# Mutating a nanobody against a Burkholderiaceae cupin protein

The target is a cupin type-2 domain-containing protein from Burkholderiaceae.

Target sequence: MNREAFTESLTKDGFPEAVVVTREANTEMDVHAHPFEAKALILEGEMHIRIGDSEQAYKVGDVFHLPANKPHSERYGPDGVTYLVGRK

Starting nanobody, numbered sequentially: QVQLVESGGGLVQAGGSLRLSCAASGYTSRIFMMGWYRQAPGKERELVAGINLSDGSTYYADSVKGRFTISRDNAKNTVYLQMNSLKPEDTAVYYCAAYDLLLPDKEYWGQGTQVTVSS

Structure prediction before any mutation:
């Protein structure tokens, strides 16, 4: 999905202004949850999101969607990751 | 910079009620969501409830659904956690958190307020 189409989809779904996030290479976040829903487009690099026993990789052009309050962990690839995220 | 101050904790008998408050001050115009977490002795911090400050939508952990209610005042700088039908397992330090709309790595946390539920 390209950035323009993704941004339009966020607006249609009622997300406020999206922000760019950059994560450092080969780092991770332990299992956590937050009260907001997140929808993001990968712009550079890659990240891996684990929910329970399932883990999925997201690369440039991929979209991830985390429901509010979903416990998950994250780890970032050898070149880090940059993504555009809406949160509500 | 945002400061969060929790209040309303204390000792209460099982089945009782408490109302926690979290007052936000400082540069609050960019806070879009606030929530309550708790941490019991020897356990990890867990999300209890959250509220979106723009549309008022709420979330609750399964363990507190039907017993706890998160709300906000008209000024949008204070959120409350009404805790009813309290159980000994609700004993924990309760923390308020706030989330910046534009700085996703920036989370603000209060110092916590102790809630103790005796049987």
């Amino acid at each position: 999905m390209n950035r323009e189409a993704f941004t339009e989809s966020l607006t249609k779904d009622g997300f406020p202004e999206a922000v760019v996030v950059t994560r450092e290479a080969n780092t991770e976040m332990d299992v956590h949850a937050h009260p907001f829903e997140a929808k993001a487009l990968i712009l550079e690099g890659e990240m891996h999101i684990r929910i329970g026993d399932s883990e999925q990789a997201y690369k440039v052009g991929d979209v991830f969607h985390l429901p509010a309050n979903k416990p998950h962990s994250e780890r970032y690839g050898p070149d880090g990751v940059t993504y555009l995220v809406g949160r509500k | 910079q945002v400061q969060l101050v929790e209040s309303g904790g204390g000792l209460v008998q099982a089945g009782g009620s408490l109302r926690l408050s979290c007052a936000a001050s400082g540069y609050t115009s960019r806070i879009f969501m606030m929530g309550w977490y708790r941490q019991a002795p020897g356990k990890e911090r867990e999300l209890v409830a959250g509220i979106n400050l723009s549309d008022g939508s709420t979330y609750y952990a399964d363990s507190v659904k039907g017993r706890f209610t998160i709300s906000r005042d008209n000024a949008k700088n204070t959120v409350y956690l009404q805790m009813n039908s309290l159980k000994p397992e609700d004993t924990a330090v309760y923390y308020c958190a706030a989330y910046d709309l534009l700085l996703p790595d920036k989370e603000y946390w209060g110092q916590g307020t102790q809630v103790t539920v005796s049987s």

All structures, and all verdicts on whether a mutation strengthens or weakens binding, come from computation rather than measurement.

## Variant 1

Changing Y to R at position 99, in CDR3, is predicted to be harmful. The mutation swaps an aromatic ring for a flexible, positively charged chain. Neither the starting design nor the variant can be placed reliably on the target, so contacts cannot explain the result. The starting design remains the best so far.

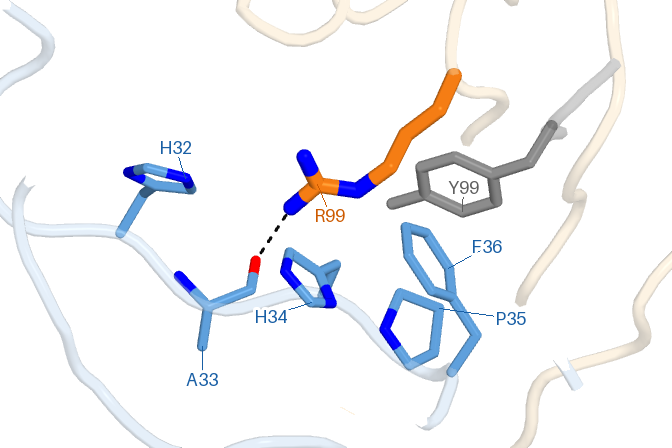
Y to R at position 99 with target residues H32 to F36, showing the old side chain in gray, the new one in orange and the target's residues in blue. Only one of the repeated predictions is pictured each time, with dashes for its possible hydrogen bonds; the text goes by what most predictions agree on, which may be fewer bonds.

## Variant 2

Two CDR2 mutations, S to R at position 54 and Y to E at position 59, are together expected to help. The nanobody now settles into a credible pose, with R54 against the target's P16 and E59 against its A68. Both partners are nonpolar loop residues, so the carbon portions of the new side chains may matter more than their charges. Neither mutation can be credited alone, and both are carried forward.

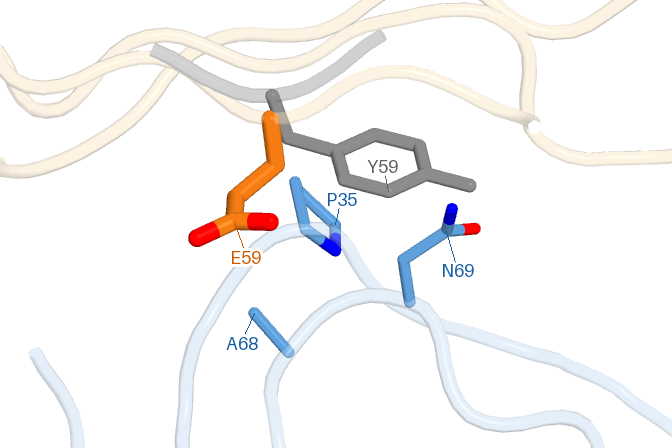
Y to E at position 59, with target residues P35, A68 and N69.

## Variant 3

Y to I at position 99 is predicted to be very harmful. In the best design so far, Y99 rests against the target's P35 and F36, whereas the variant has no dependable pose. Aromatic rings stack well with proline and phenylalanine. Since both arginine and isoleucine fare worse than tyrosine, the flat ring probably matters, and hydrophobicity alone is not enough. Y99 stays.

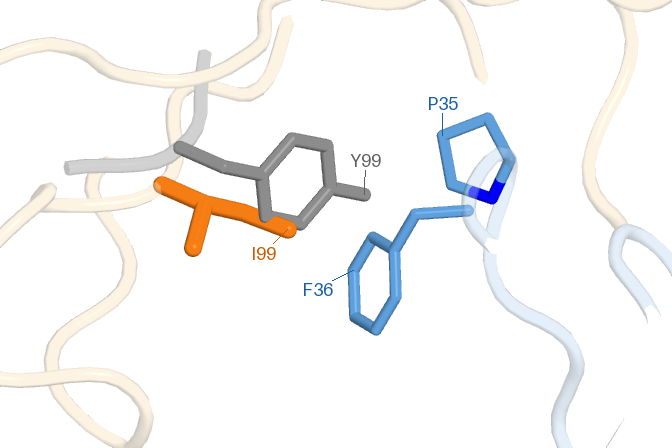
Y to I at position 99, with target residues P35 and F36.

## Variant 4

This variant combines F to L at position 32, in CDR1, with L to V at position 101, in CDR3, and is expected to hurt badly. F32 lies against the target's F36, R87 and K88, while L101 contacts the target's P16 and makes a backbone hydrogen bond to its R87. With both side chains smaller, the pose becomes uncertain. Either loss could be responsible, and both mutations are dropped.

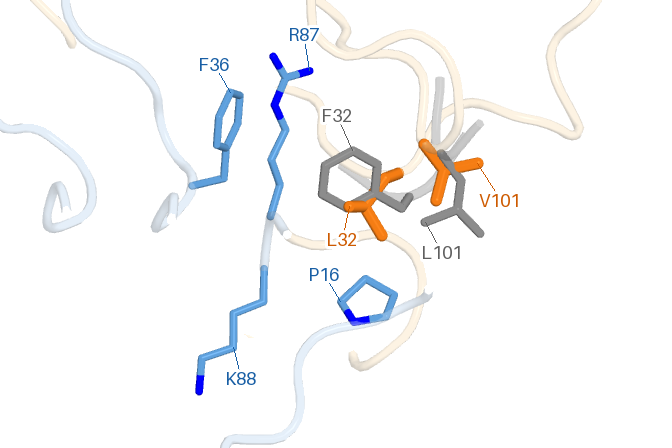
F to L at position 32 and L to V at position 101, with target residues P16, F36, R87 and K88.

## Variant 5

Pairing F to L at position 32 with G to S at position 50, in CDR2, is predicted to be very harmful. No reliable pose remains. G50 only grazes the target's P35, but even a small side chain might crowd that spot. The F32 mutation, shared with the previous variant, is also a suspect. The best design so far is unchanged.

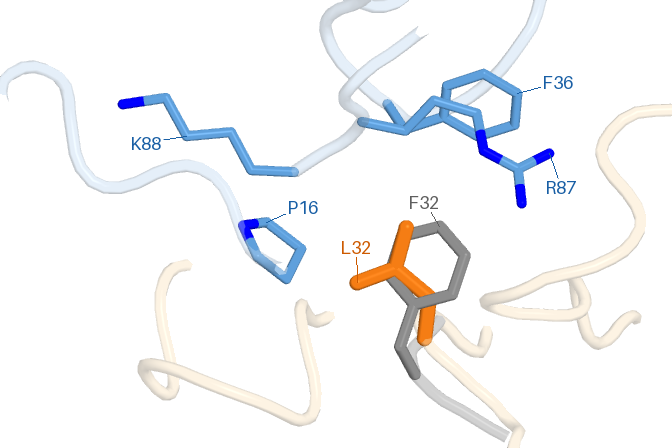
F to L at position 32, with target residues P16, F36, R87 and K88.

## Variant 6

Y to F at position 99 and L to Q at position 103, both in CDR3, are predicted to be helpful as a pair. F99 keeps the contacts with the target's P35 and F36, suggesting that the ring matters and the hydroxyl is dispensable. Position 103 has no consistent target contact before or after, although neighboring P104 now meets the target's R87. The gain cannot be divided between the mutations, and both join the best design so far.

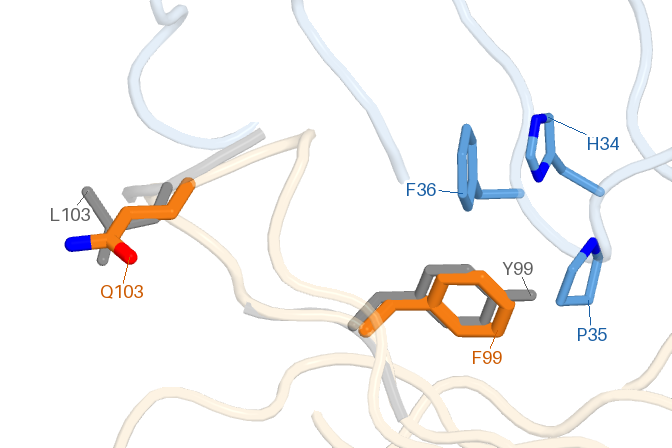
Y to F at position 99 and L to Q at position 103, with target residues H34, P35 and F36.

## Variant 7

Also in CDR3, L to M at position 102 and D to Q at position 105 are jointly expected to help. L102 only brushes the target's V19 and R87, whereas M102 sits firmly against V19. D105 forms a salt bridge with the target's R23; Q105 gives this up, but contacts V21 and hydrogen-bonds to the backbone of T22. A closer fit along these target strand residues may outweigh the lost charge pair. Both mutations are kept.

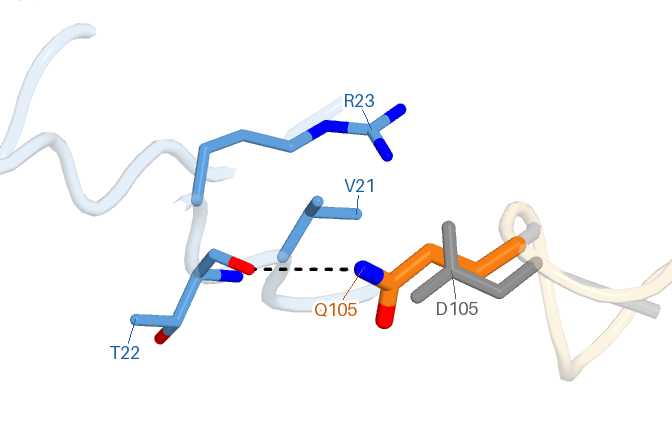
D to Q at position 105, with target residues V21, T22 and R23.

## Variant 8

With E to D at position 59 and P to E at position 104, the variant is expected to hurt considerably. Beforehand, E59 touches the target's A68, and P104 nestles against its V19, V21 and R87. Afterward, the nanobody cannot be placed with confidence. Aspartate shortens the reach at 59, while glutamate removes proline's rigidity and brings a charge beside two valines. Either could contribute, and neither is kept.

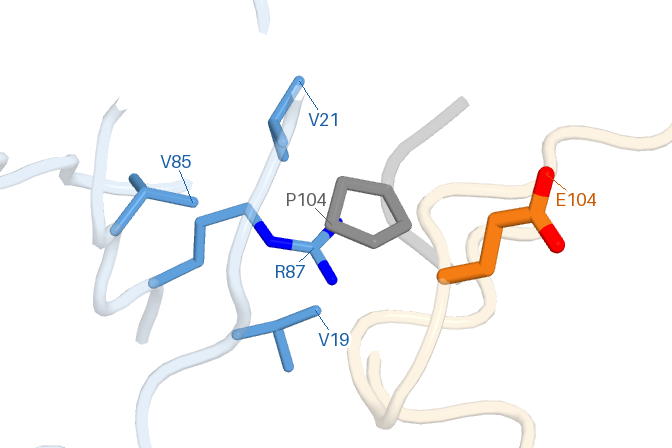
P to E at position 104, with the variant laid onto the earlier design's pose beside target residues V19, V21, V85 and R87.

## Variant 9

D to Y at position 100, in CDR3, is predicted to be harmful. Both residues make the same backbone hydrogen bond to the target's R87, so the contacts do not explain the decline. The bulky ring may suit the loop less well, or the negative charge may be useful. D100 stays.

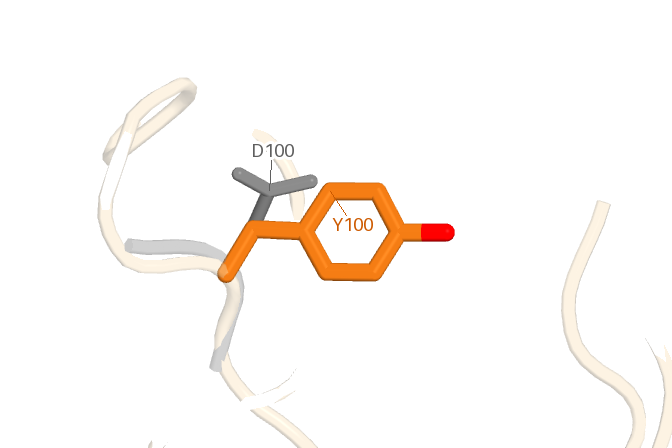
D to Y at position 100, with no target residue near enough to draw.

## Variant 10

F to L at position 32, this time with P to L at position 104, is expected to hurt severely. The pose is no longer dependable. F32 had bridged the target's F36, R87 and K88, and P104 had covered its V19, V21 and R87. Leucine is nonpolar, but supplies neither an aromatic face nor proline's backbone constraint. The blame cannot be assigned to one position, and both mutations are discarded.

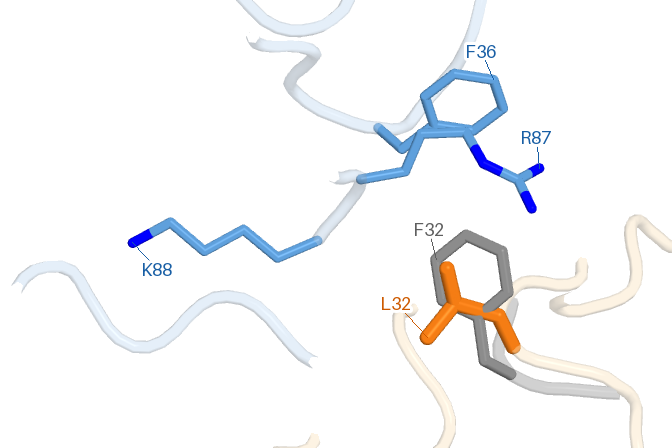
F to L at position 32, with the variant laid onto the earlier design's pose beside target residues F36, R87 and K88.

## Variant 11

The combination of F to N at position 32 and D to G at position 100 is predicted to be very harmful. It yields no trustworthy pose. Small, polar asparagine is an unlikely substitute for a ring touching the target's F36, R87 and K88, and glycine may loosen the backbone that bonds to R87. The best design so far stands.

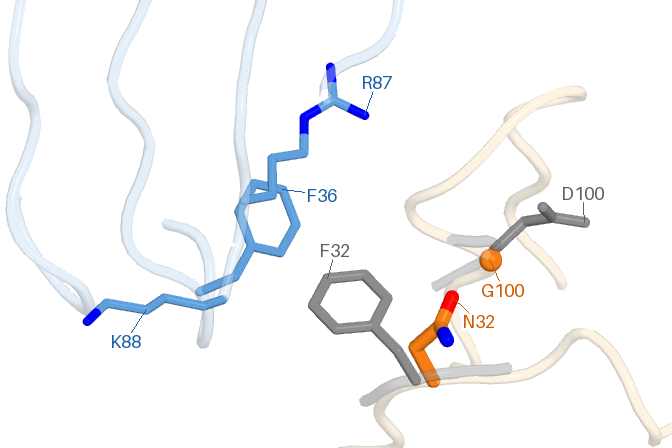
F to N at position 32 and D to G at position 100, with target residues F36, R87 and K88.

## Variant 12

N to L at position 52, in CDR2, together with D to Y at position 100, is expected to hurt greatly. N52 had lightly touched the target's K88 and D100 had bonded to its R87, but now the pose is unresolved. Y100 alone was less damaging and kept that bond, so L52 probably adds harm, perhaps by disturbing CDR2. Neither mutation is adopted.

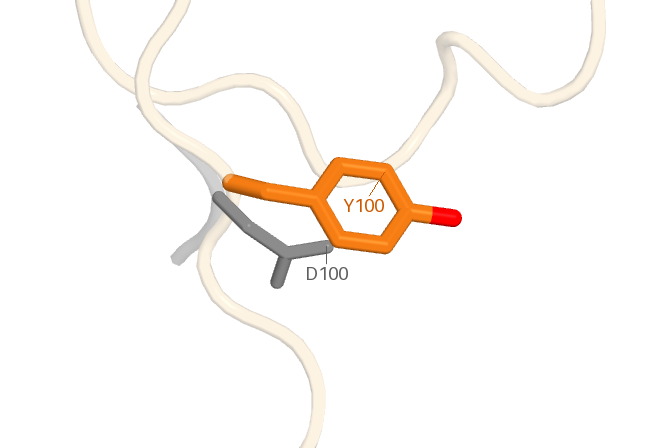
D to Y at position 100, with the variant laid onto the earlier design's pose and no target residue near enough to draw.

## Variant 13

M to R at position 34, in CDR1, is predicted to be harmless. Neither side chain makes lasting contact with the target, which may be why such a large chemical change has so little effect. With no clear gain, M34 stays.

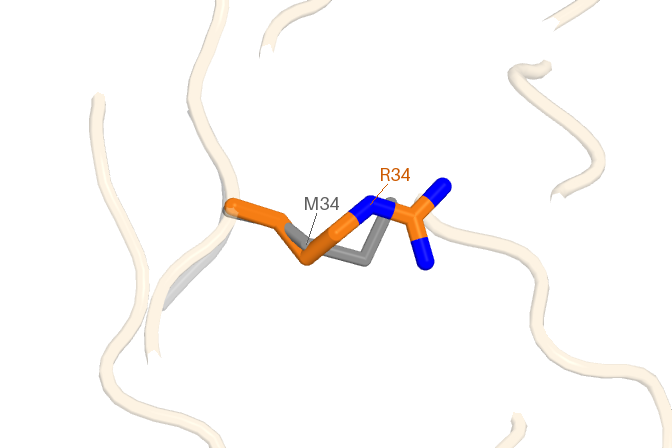
M to R at position 34, with no target residue near enough to draw.

## Variant 14

Changing D to E at position 100 is expected neither to help nor to hurt. The backbone hydrogen bond to the target's R87 persists. Unlike tyrosine, glutamate preserves the charge and adds little bulk, which may explain why it is tolerated. The best design so far keeps D100.

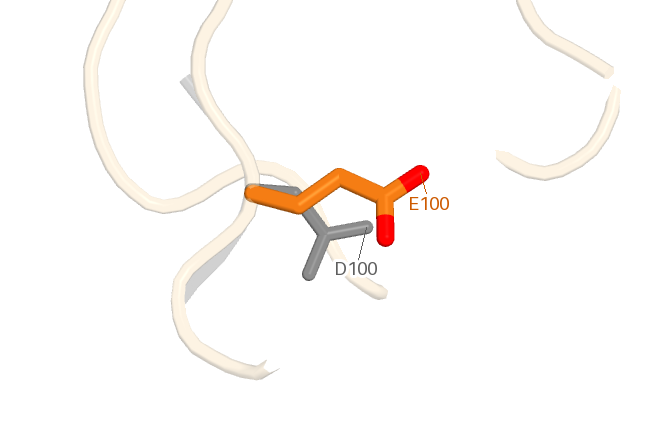
D to E at position 100, with no target residue near enough to draw.

## Variant 15

M to Y at position 33, in CDR1, and E to Y at position 59 are together predicted to be very harmful. M33 had contacted the target's P35 and F36, and E59 its A68; the variant has no convincing pose. A rigid ring may crowd position 33, while Y59 restores a residue of the starting design, which also lacked a clear pose. Both are dropped.

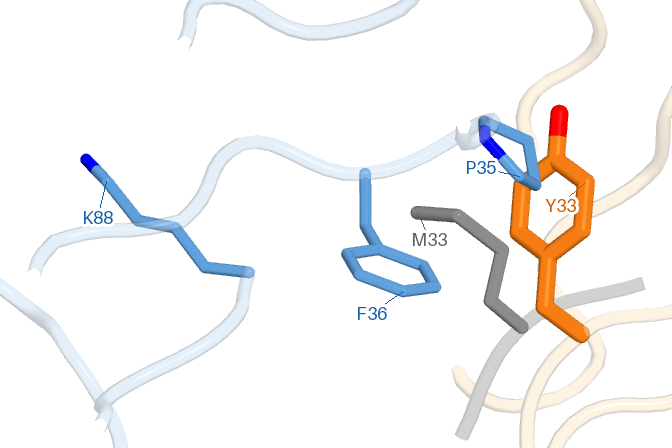
M to Y at position 33, with target residues P35, F36 and K88.

## Variant 16

On its own, M to A at position 33 is expected to help. Alanine only skims the target's P35 and F36, where methionine made fuller contact, but the nanobody's framework residue L47 gains contacts with the target's A33 and H34. Removing bulk may let this target loop settle closer to the framework, which would also fit the poor result with tyrosine. This variant becomes the best design so far.

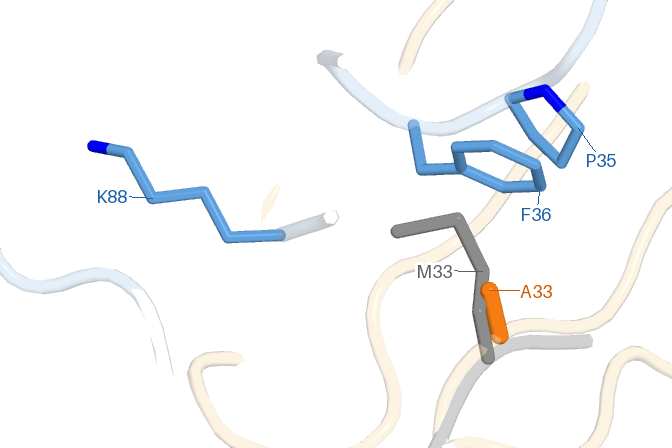
M to A at position 33, with target residues P35, F36 and K88.

## Variant 17

E to D at position 107, in CDR3, is predicted to be helpful. Neither residue holds a contact with the target, yet P104 now reaches the target's V85 and Q105 its R23. The effect seems indirect, perhaps a small shift in how CDR3 lies. D107 is carried forward.

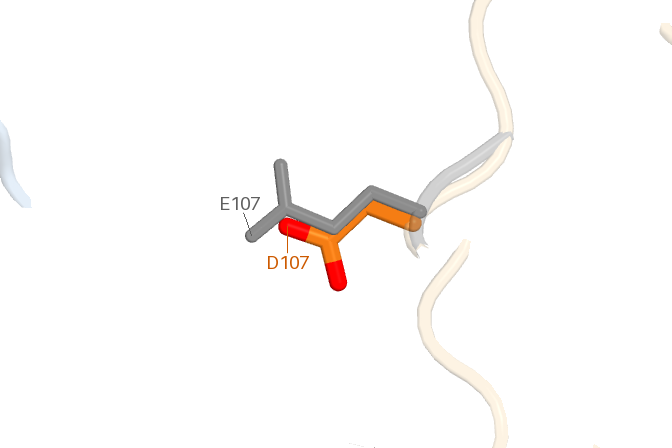
E to D at position 107, with no target residue near enough to draw.

## Variant 18

L to M at position 101 with P to E at position 104 is expected to hurt badly. L101 had engaged the target's P16 and R87, and P104 its V19, V21, V85 and R87. As with every replacement of P104, no reliable pose survives. A charge beside three valines is a plausible cause, though M101 may contribute. Neither mutation is kept.

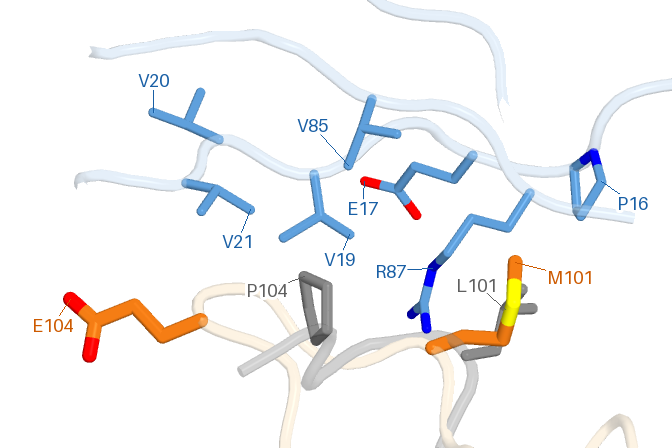
L to M at position 101 and P to E at position 104, with the variant laid onto the earlier design's pose beside target residues P16, E17, V19 to V21, V85 and R87.

## Variant 19

F to H at position 32 is predicted to be very harmful. H32 holds none of phenylalanine's contacts with the target's F36, R87 and K88. L101 takes up those partners instead, while R54 and L101 both lose the target's P16, and P104 loses its V85. This single mutation isolates position 32 and suggests that it needs a large, nonpolar ring, consistent with the leucine and asparagine results. F32 stays.

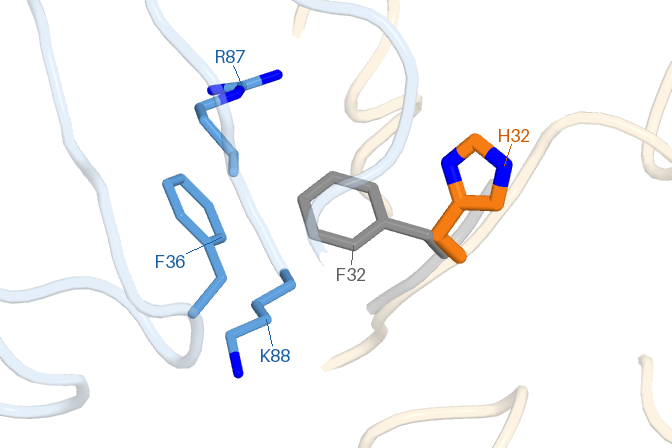
F to H at position 32, with target residues F36, R87 and K88.

## The final design

The best design overall is variant 17, which has a confidently modelled interface and is predicted to bind far better than the start. It carries A33, R54, E59, F99, M102, Q103, Q105 and D107.

Final sequence: QVQLVESGGGLVQAGGSLRLSCAASGYTSRIFAMGWYRQAPGKERELVAGINLRDGSTEYADSVKGRFTISRDNAKNTVYLQMNSLKPEDTAVYYCAAFDLMQPQKDYWGQGTQVTVSS

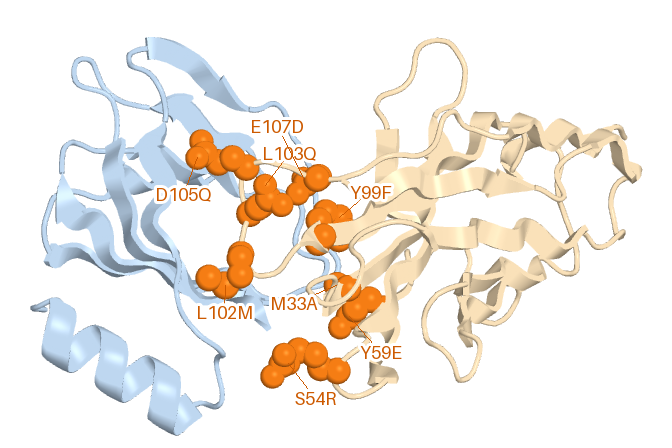
The final complex, with the target in pale blue, the nanobody in pale orange and side chains that differ from the start as orange spheres.

## What this target wants from a binder

The predictions favor aromatic rings around the target's F36: phenylalanine at binder position 32, which also meets R87 and K88, and phenylalanine or tyrosine at 99, which also meets P35. A small residue is favored at binder position 33, apparently letting framework L47 lie along the target's A33 to P35. Framework Y37 and Y60 add hydrogen bonds to the target's A33 and N69, though neither was varied. In CDR2, the long side chains of R54 and E59 reach the target's P16 and its A68 and N69, respectively.

In CDR3, the favored arrangement has an acidic residue at 100 and leucine at 101, both bonding through the backbone to the target's R87. M102 and P104 cover the target's strand valines, Q105 bonds to its T22 backbone, and D107 seems to help indirectly.

The predictions argue against histidine at binder position 32, isoleucine or arginine at 99, and tyrosine at 100. Other replacements of F32, changes to G50, N52, E59, L101 or P104, and a bulky ring at 33 also look risky, although that evidence comes only from paired mutations.